# A minibinder for TrmO, one variant at a time

The surface this minibinder covered on TrmO, a tRNA methyltransferase from Gammaproteobacteria, brought together a short helical stretch, neighbouring strands and their adjoining loops. It offered a mix of hydrophobic side chains, exposed backbone and acidic groups.

Target sequence: MIDKTDSLLKIIGVVHSSLKTTQDPPVQGKHKMQEATLEIFPEYCLGLTGMQDMKQLVVLYWLHRADREVLRVYPGGDRNKEMIGVFRNRSPLRPNPIGISRVELLEVGVNDLHVRGLDAIDGTPIIDLKSPISNTGG

Starting binder, 92 residues: MSEEEIERLFEKGERNPELFIRLAAWLAYEINYAKEPPARFAARLVKKYSKQIRRVHSDPEARRRLEEAIREVRERGGAPVIRELAREYLGR

Predicted complex (target, then binder):
């Protein structure tokens, strides 16, 4: 049996972006490079040491989703298809709506990072930052 | 240079935006670029001055000046810069 206190997430920061809602139209080509600022809370800022040497990083963030009760979705939102389970899909509708993006690191301030390629909306909580695994195939 | 002297500099920076930008650049250097940063002290300063740091980060002109100042600290090192500020503003 897993102790519930062992599963608590720490929110380490917040996204600042010009994207304001989940209803903003998707940027044409998600690789078209939306800029954002990752503010890291002061209690975690020492985790930023050495980040300036990185050209890219992986951001794990909490998707601003209305419905965490969803377990089945229409693939691609296509209501003409049979529903599938959320774990067979990459839909943001799921019990733990974790977003993941590989982004370009542009600049490091005192406790923030300016990045390109993050499509998370303004106010999105940040769960974690990781160095990318070298992977030319994506 | 003592932590108390550095804290007095930050206190003066509360009323002097130009000084604060230079102090924030020193702080960014010590946290993000220095090989052996003063970890606990630097983290305490980030927490204590988080509002002022946020204002610098969010104001485009202040942000540009911060970036320029960070480059200067990277070229000169943290210790020379903070000692210079102490001489200038604390009369050392």
């Amino acid at each position: 049996m897993i102790d519930k206190t062992d599963s608590l997430l720490k929110i380490i920061g917040v996204v600042h972006s010009s994207l304001k809602t989940t209803q903003d139209p998707p940027v044409q080509g998600k690789h078209k490079m939306q800029e954002a600022t990752l503010e890291i809370f002061p209690e975690y800022c020492l985790g930023l040491t050495g980040m300036q040497d990185m050209k890219q990083l992986v951001v794990l963030y909490w998707l601003h989703r209305a419905d965490r009760e969803v377990l089945r979705v229409y693939p691609g939102g296509d209501r003409n298809k049979e529903m599938i389970g959320v774990f067979r899909n990459r839909s943001p509708l799921r019990p733990n709506p974790i977003g993941i993006s590989r982004v370009e690191l542009l600049e490091v301030g005192v406790n923030d990072l300016h990045v390109r390629g993050l499509d998370a909306i303004d106010g999105t909580p940040i769960i974690d930052l990781k160095s990318p695994i070298s992977n030319t195939g994506g | 240079m003592s932590e108390e002297e550095i804290e007095r500099l930050f206190e003066k920076g509360e009323r002097n935006p130009e000084l604060f930008i230079r102090l924030a650049a020193w702080l960014a250097y010590e946290i993000n670029y220095a090989k052996e940063p003063p970890a606990r002290f630097a983290a305490r300063l980030v927490k204590k001055y988080s509002k002022q740091i946020r204002r610098v980060h969010s104001d485009p002109e202040a942000r540009r000046r911060l970036e320029e100042a960070i480059r200067e600290v990277r070229e000169r090192g943290g210790a020379p810069v903070i000692r210079e500020l102490a001489r200038e503003y604390l009369g050392r």

All structures and binding outcomes here were computed, not measured. Each variant was made from the running best, and its mutations were carried forward only if it took over that role.

## p.Ile31Arg/p.His57Leu

The predicted affinity of p.Ile31Arg/p.His57Leu trailed far behind that of the starting design. The binder's Ile31 had rested against target Cys45, while His57 had hydrogen-bonded to target Asp112 and the Val110 backbone. The variant could not be placed reliably. Charging a hydrophobic contact and removing a polar ring were both plausible causes.

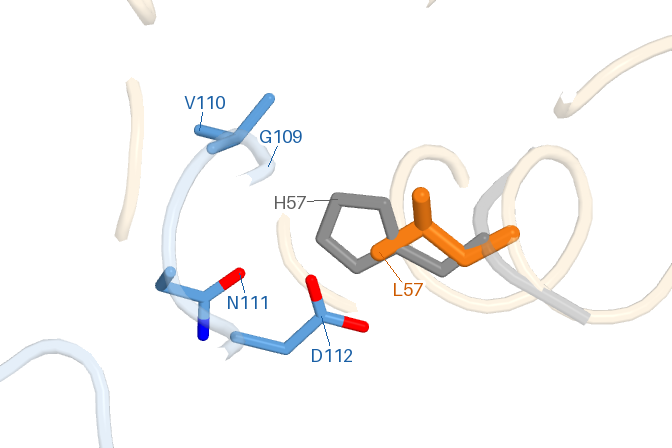
The p.His57Leu mutation, overlaid on the earlier pose, with the old side chain gray, the new one orange and target Gly109, Val110, Asn111 and Asp112 blue. Dashes in these pictures mark polar contacts in a single prediction; some don't hold up in repeat predictions, and the text doesn't count them.

## p.Glu67Arg

The p.Glu67Arg variant was predicted to associate far more readily, and became the running best. On binder helix 4, Glu67 had sat close to another negative charge, target Glu107. Arginine replaced that likely repulsion with a salt bridge, and the binder's Arg63 gained a bridge to Glu107 too.

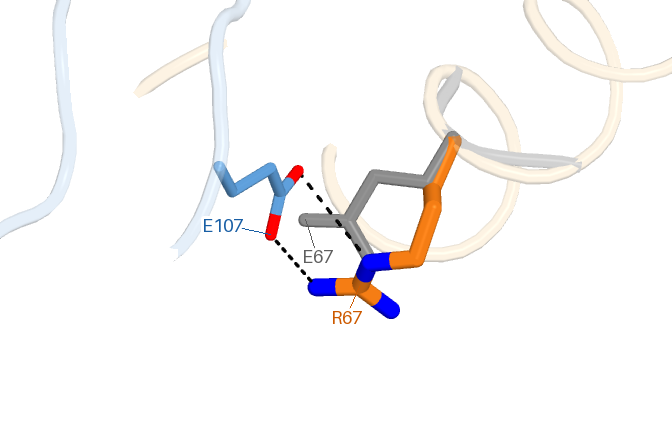
The p.Glu67Arg mutation beside target Glu107.

## p.Ile31Trp/p.Asn32Gln

With p.Ile31Trp/p.Asn32Gln, computed binding was far weaker than for the running best. These helix 2 positions had touched target Cys45 and hydrogen-bonded to two target loops. No dependable pose emerged. Tryptophan may have been too bulky, although its effect was not isolated.

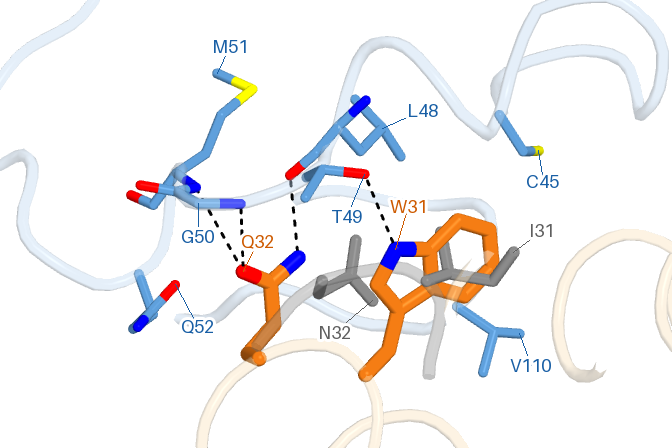
The p.Ile31Trp/p.Asn32Gln pair near target Cys45, Leu48 to Gln52, and Val110.

## p.Asn32Tyr/p.Val46Leu

The p.Asn32Tyr/p.Val46Leu pair was expected to leave the binder holding on far less tightly. Its Asn32 had bonded to the backbone of target Gly109 and Val110, while Val46 had nestled among target Pro42, Cys45, Val110 and Asn111. Either larger replacement could have crowded the interface, but there was no trustworthy pose to check.

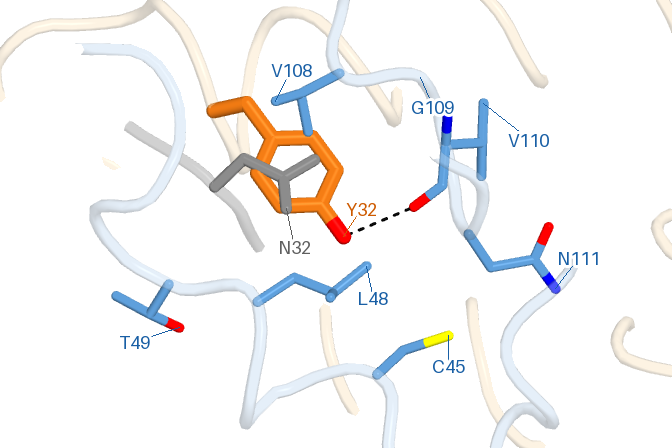
The p.Asn32Tyr mutation among target residues including Leu48, Thr49, Val108 and Val110.

## p.Asn32Gln/p.Tyr33Asn

Relative to the running best, p.Asn32Gln/p.Tyr33Asn made a better predicted binder, and both mutations were kept. The longer Gln32 traded hydrogen bonds with target Gly109 and Val110 for bonds to the backbone of Leu48, Met51 and Gln52. The binder's Asn33 hydrogen-bonded to target Gln52, which tyrosine had only leaned against. Either amide, or both, may have suited this polar loop better.

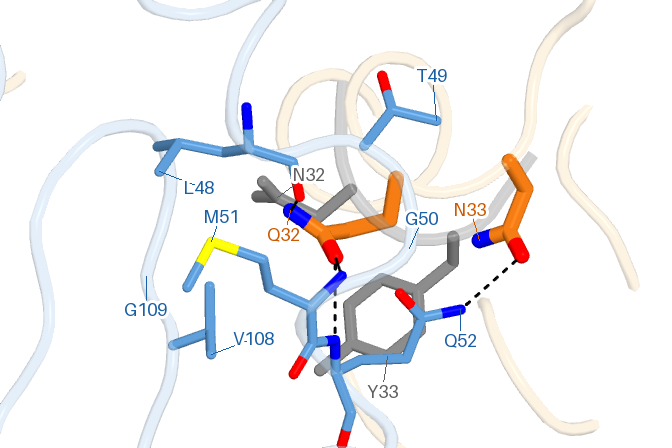
The p.Asn32Gln/p.Tyr33Asn pair with target Leu48 to Gln52, Val108 and Gly109.

## p.Gln32Arg

The modelled affinity of p.Gln32Arg fell below that of the running best. Arginine reached the backbone of target Gly109 and Val110 but gave up glutamine's bonds to Leu48, Met51 and Gln52. A new salt bridge from binder Arg74 to target Asp53 apparently did not compensate.

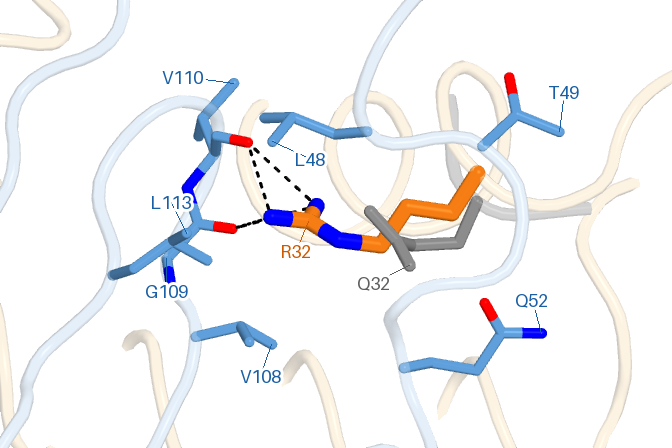
The p.Gln32Arg mutation near target Leu48, Gln52, Gly109 and Val110.

## p.Gln32Leu/p.Arg40Trp

The p.Gln32Leu/p.Arg40Trp variant was computed to bind more weakly than the running best. Leu32 lay against target Gln52 and Val108, and Trp40 made fuller contact with target Leu46 than arginine had. That packing may not have repaid the loss of glutamine's side-chain hydrogen bonds, though neither mutation was tested alone.

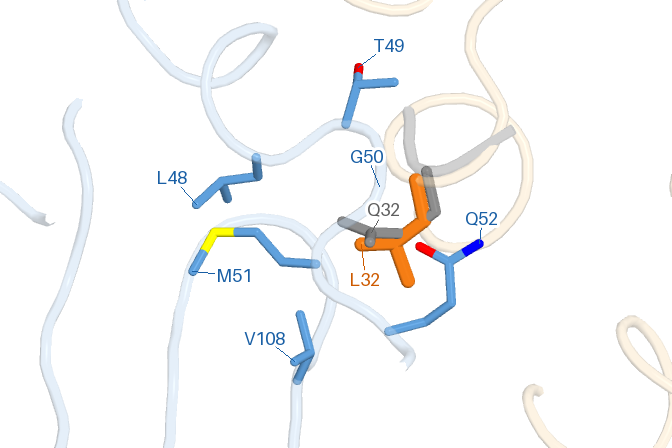
The p.Gln32Leu mutation beside target Leu48 to Gln52 and Val108.

## p.Ala24Val

The prediction for p.Ala24Val was much looser binding. On binder helix 2, alanine had only grazed target Val110, whereas valine pressed against it. Meanwhile, the binder's His57 lost its backbone hydrogen bond to Val110 and its packing against target Val110 and Asn111. The added bulk seemed to displace a more valuable contact.

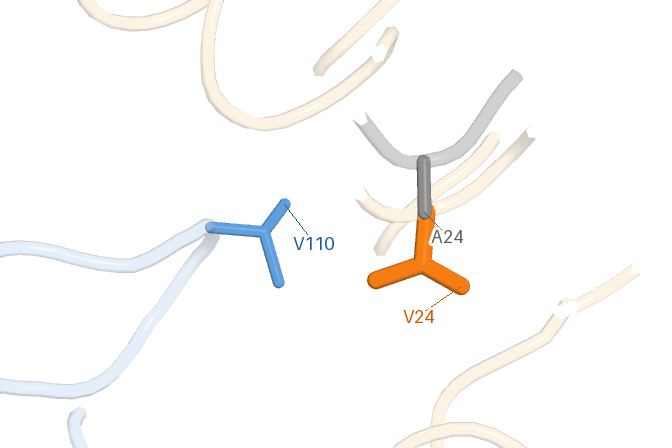
The p.Ala24Val mutation next to target Val110.

## p.Arg54Leu

Compared with the running best, p.Arg54Leu gave a far poorer predicted binder. Arg54, on binder helix 3, had formed a salt bridge with target Glu39. The shorter, uncharged leucine hardly reached that residue, suggesting that the charge pair mattered considerably.

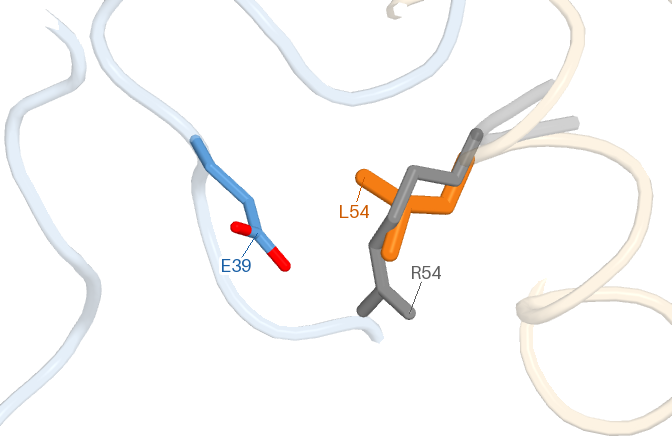
The p.Arg54Leu mutation beside target Glu39.

## p.Ala28Tyr/p.Arg74His

The computed affinity of p.Ala28Tyr/p.Arg74His lagged far behind that of the running best. The binder's Ala28 had sat against target Val110, and its Arg74 against target Gln52. A tyrosine ring may not have fitted where a methyl group did, but without a reliable pose the cause stayed uncertain.

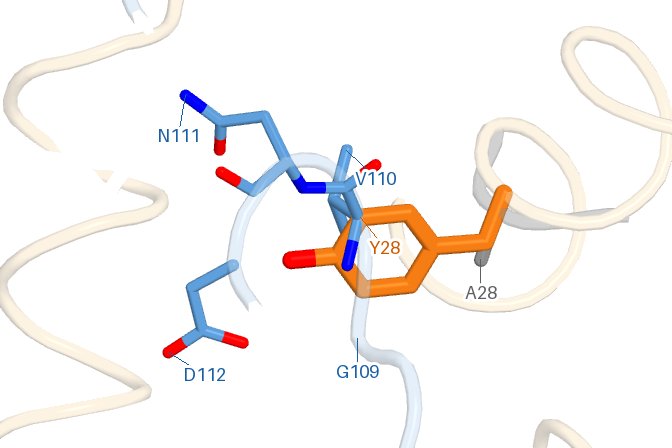
The p.Ala28Tyr mutation overlaid on the earlier pose, with target Gly109 to Asp112.

## p.Ala39Pro/p.Val46Ile

The p.Ala39Pro/p.Val46Ile variant was predicted to associate far less readily than the running best. Ile46 kept valine's target partners, while Pro39 lost alanine's faint contact with target Leu46. Farther away, binder Gln32 lost its bonds to the backbone of target Leu48, Met51 and Gln52. Either proline's rigidity or isoleucine's bulk in helix 3 may have shifted the fit.

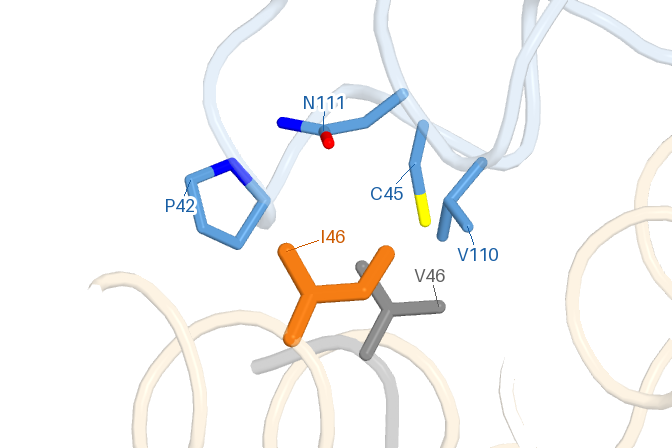
The p.Val46Ile mutation among target Pro42, Cys45, Val110 and Asn111.

## p.Glu36Ile

With p.Glu36Ile, modelled binding was weaker than for the running best. Neither side chain at this binder loop position made lasting contact with the target, so direct contacts did not explain the result. The binder's Gln32 again lost its bonds to target Leu48, Met51 and Gln52, hinting at an indirect effect.

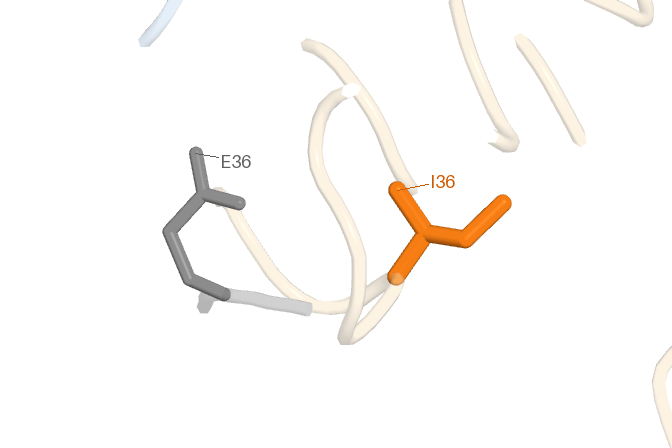
The p.Glu36Ile mutation, with the old binder overlaid on the new pose and no target residue near enough to draw.

## p.Leu27Tyr/p.Ile31Leu

The p.Leu27Tyr/p.Ile31Leu pair was expected to loosen binding greatly. On binder helix 2, Leu27 had brushed target Val110, and Ile31 had met target Cys45. The variant found no convincing placement, so crowding by tyrosine and a poorer fit from leucine's different branching remained conjectures.

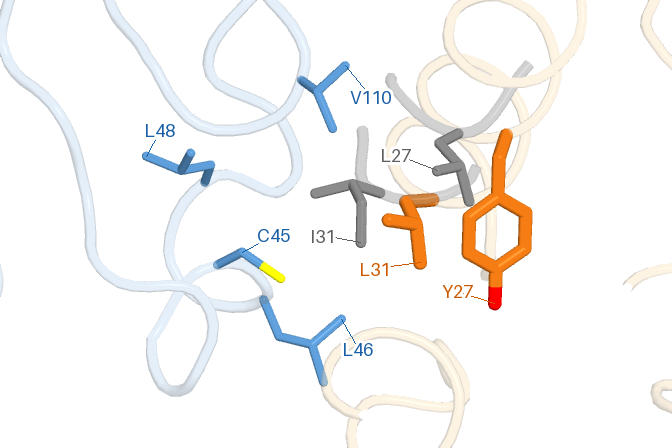
The p.Leu27Tyr/p.Ile31Leu pair overlaid on the earlier pose, with target Cys45, Leu46, Leu48 and Val110.

## p.Leu27Trp/p.Arg40Phe

Relative to the running best, p.Leu27Trp/p.Arg40Phe made a much poorer binder in the prediction. The original residues had only skimmed target Val110 and Leu46, respectively, and the variant's pose was uncertain. Both variants with an aromatic ring at binder position 27 fared badly, suggesting limited room, although each carried a second mutation.

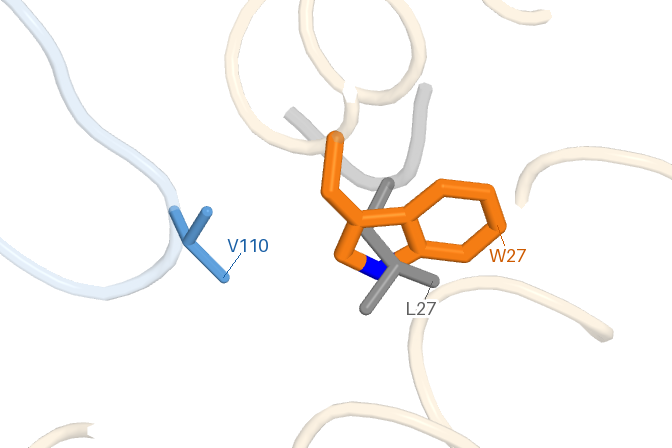
The p.Leu27Trp mutation near target Val110.

## p.Gln32Phe/p.Ser50Phe

The predicted affinity of p.Gln32Phe/p.Ser50Phe roughly equalled that of the running best, which stayed in place. Phe32 exchanged side-chain hydrogen bonds for packing against target Leu48, Met51, Gln52, Val108 and Leu113. Phe50 covered target Glu39 and Pro42, where serine had scarcely reached Pro42. The broader packing may have offset the lost bonds.

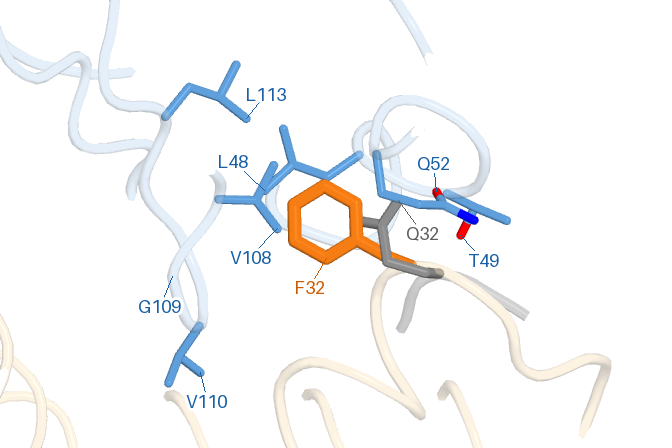
The p.Gln32Phe mutation among target residues including Leu48, Gln52, Val108 and Leu113.

## p.Gln32Asn/p.Ala34Gly

The p.Gln32Asn/p.Ala34Gly variant was computed to associate more readily, and became the running best. The restored Asn32 now bonded to the backbone of target Gly50, Met51 and Gln52, without glutamine's bond to Leu48. Gly34 lightly touched target Thr49, where alanine had made no stable contact, and binder Arg74 gained a salt bridge to target Asp53. A more flexible binder loop might have helped asparagine settle, but the two effects were not separated.

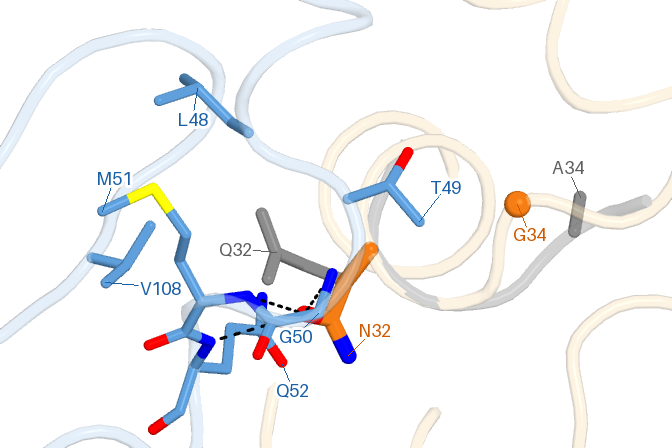
The p.Gln32Asn/p.Ala34Gly pair with target Leu48 to Gln52 and Val108.

## p.Ala43Leu/p.Arg54Glu

The p.Ala43Leu/p.Arg54Glu variant was predicted to bind more weakly than the running best. Leu43 rested on target Leu46 as alanine had, but Glu54 lost the salt bridge to target Glu39. That loss was the likelier cause, given the earlier result for p.Arg54Leu.

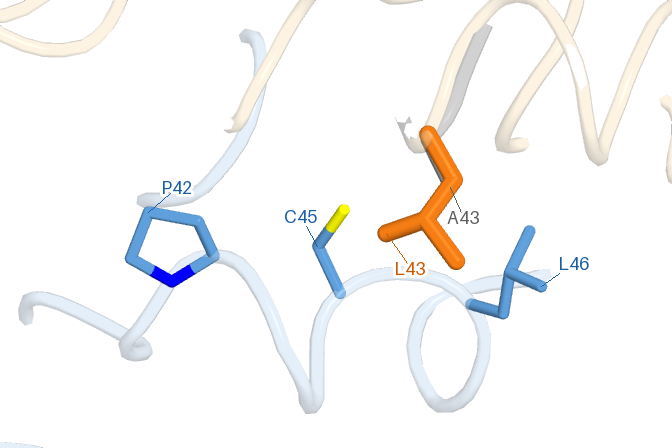
The p.Ala43Leu mutation near target Pro42, Cys45 and Leu46.

## What this target wanted from a binder

The best design overall carried p.Tyr33Asn/p.Ala34Gly/p.Glu67Arg, with position 32 back at asparagine. Its interface was confidently modelled, and its predicted binding far exceeded that of the start.

Final sequence: MSEEEIERLFEKGERNPELFIRLAAWLAYEINNGKEPPARFAARLVKKYSKQIRRVHSDPEARRRLREAIREVRERGGAPVIRELAREYLGR

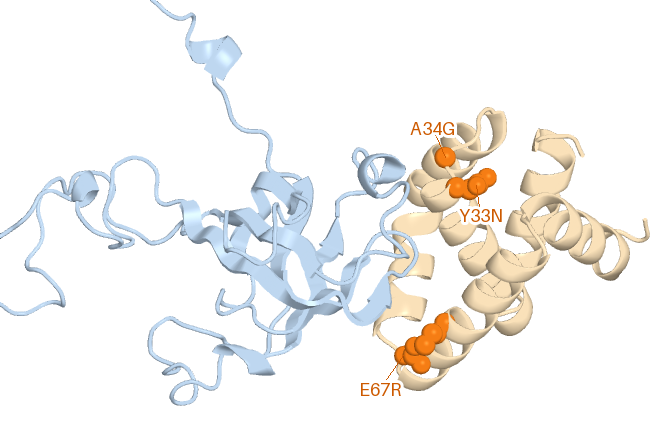
The final complex, with the target pale blue, the binder pale orange and side chains that differ from the start as orange spheres.

The predictions favored positive charge opposite the target's acids: binder Arg54 at Glu39, Arg63 at Glu107 and Asp112, Arg67 at Glu107, and Arg74 at Asp53. Single mutations supported this directly at positions 54 and 67.

They also favored a close hydrophobic fit. The binder's Ala28, Ile31, Ala43, Val46 and Ile53 covered target Pro42, Cys45, Leu46 and Val110, while its His57 hydrogen-bonded to target Val110 and Asp112. Along the target loop from Gly50 to Gln52, the best combination was small amides at binder positions 32 and 33 followed by glycine, although Phe32 held level with Gln32 when paired with Phe50.

The things to avoid, by these predictions, were acids facing acids, extra bulk near target Val110, and changes that pulled binder position 32 off its backbone partners without compensation. The evidence on bulk was clearest at binder position 24, while at positions 27, 28, 31 and 46 it came only from paired mutations.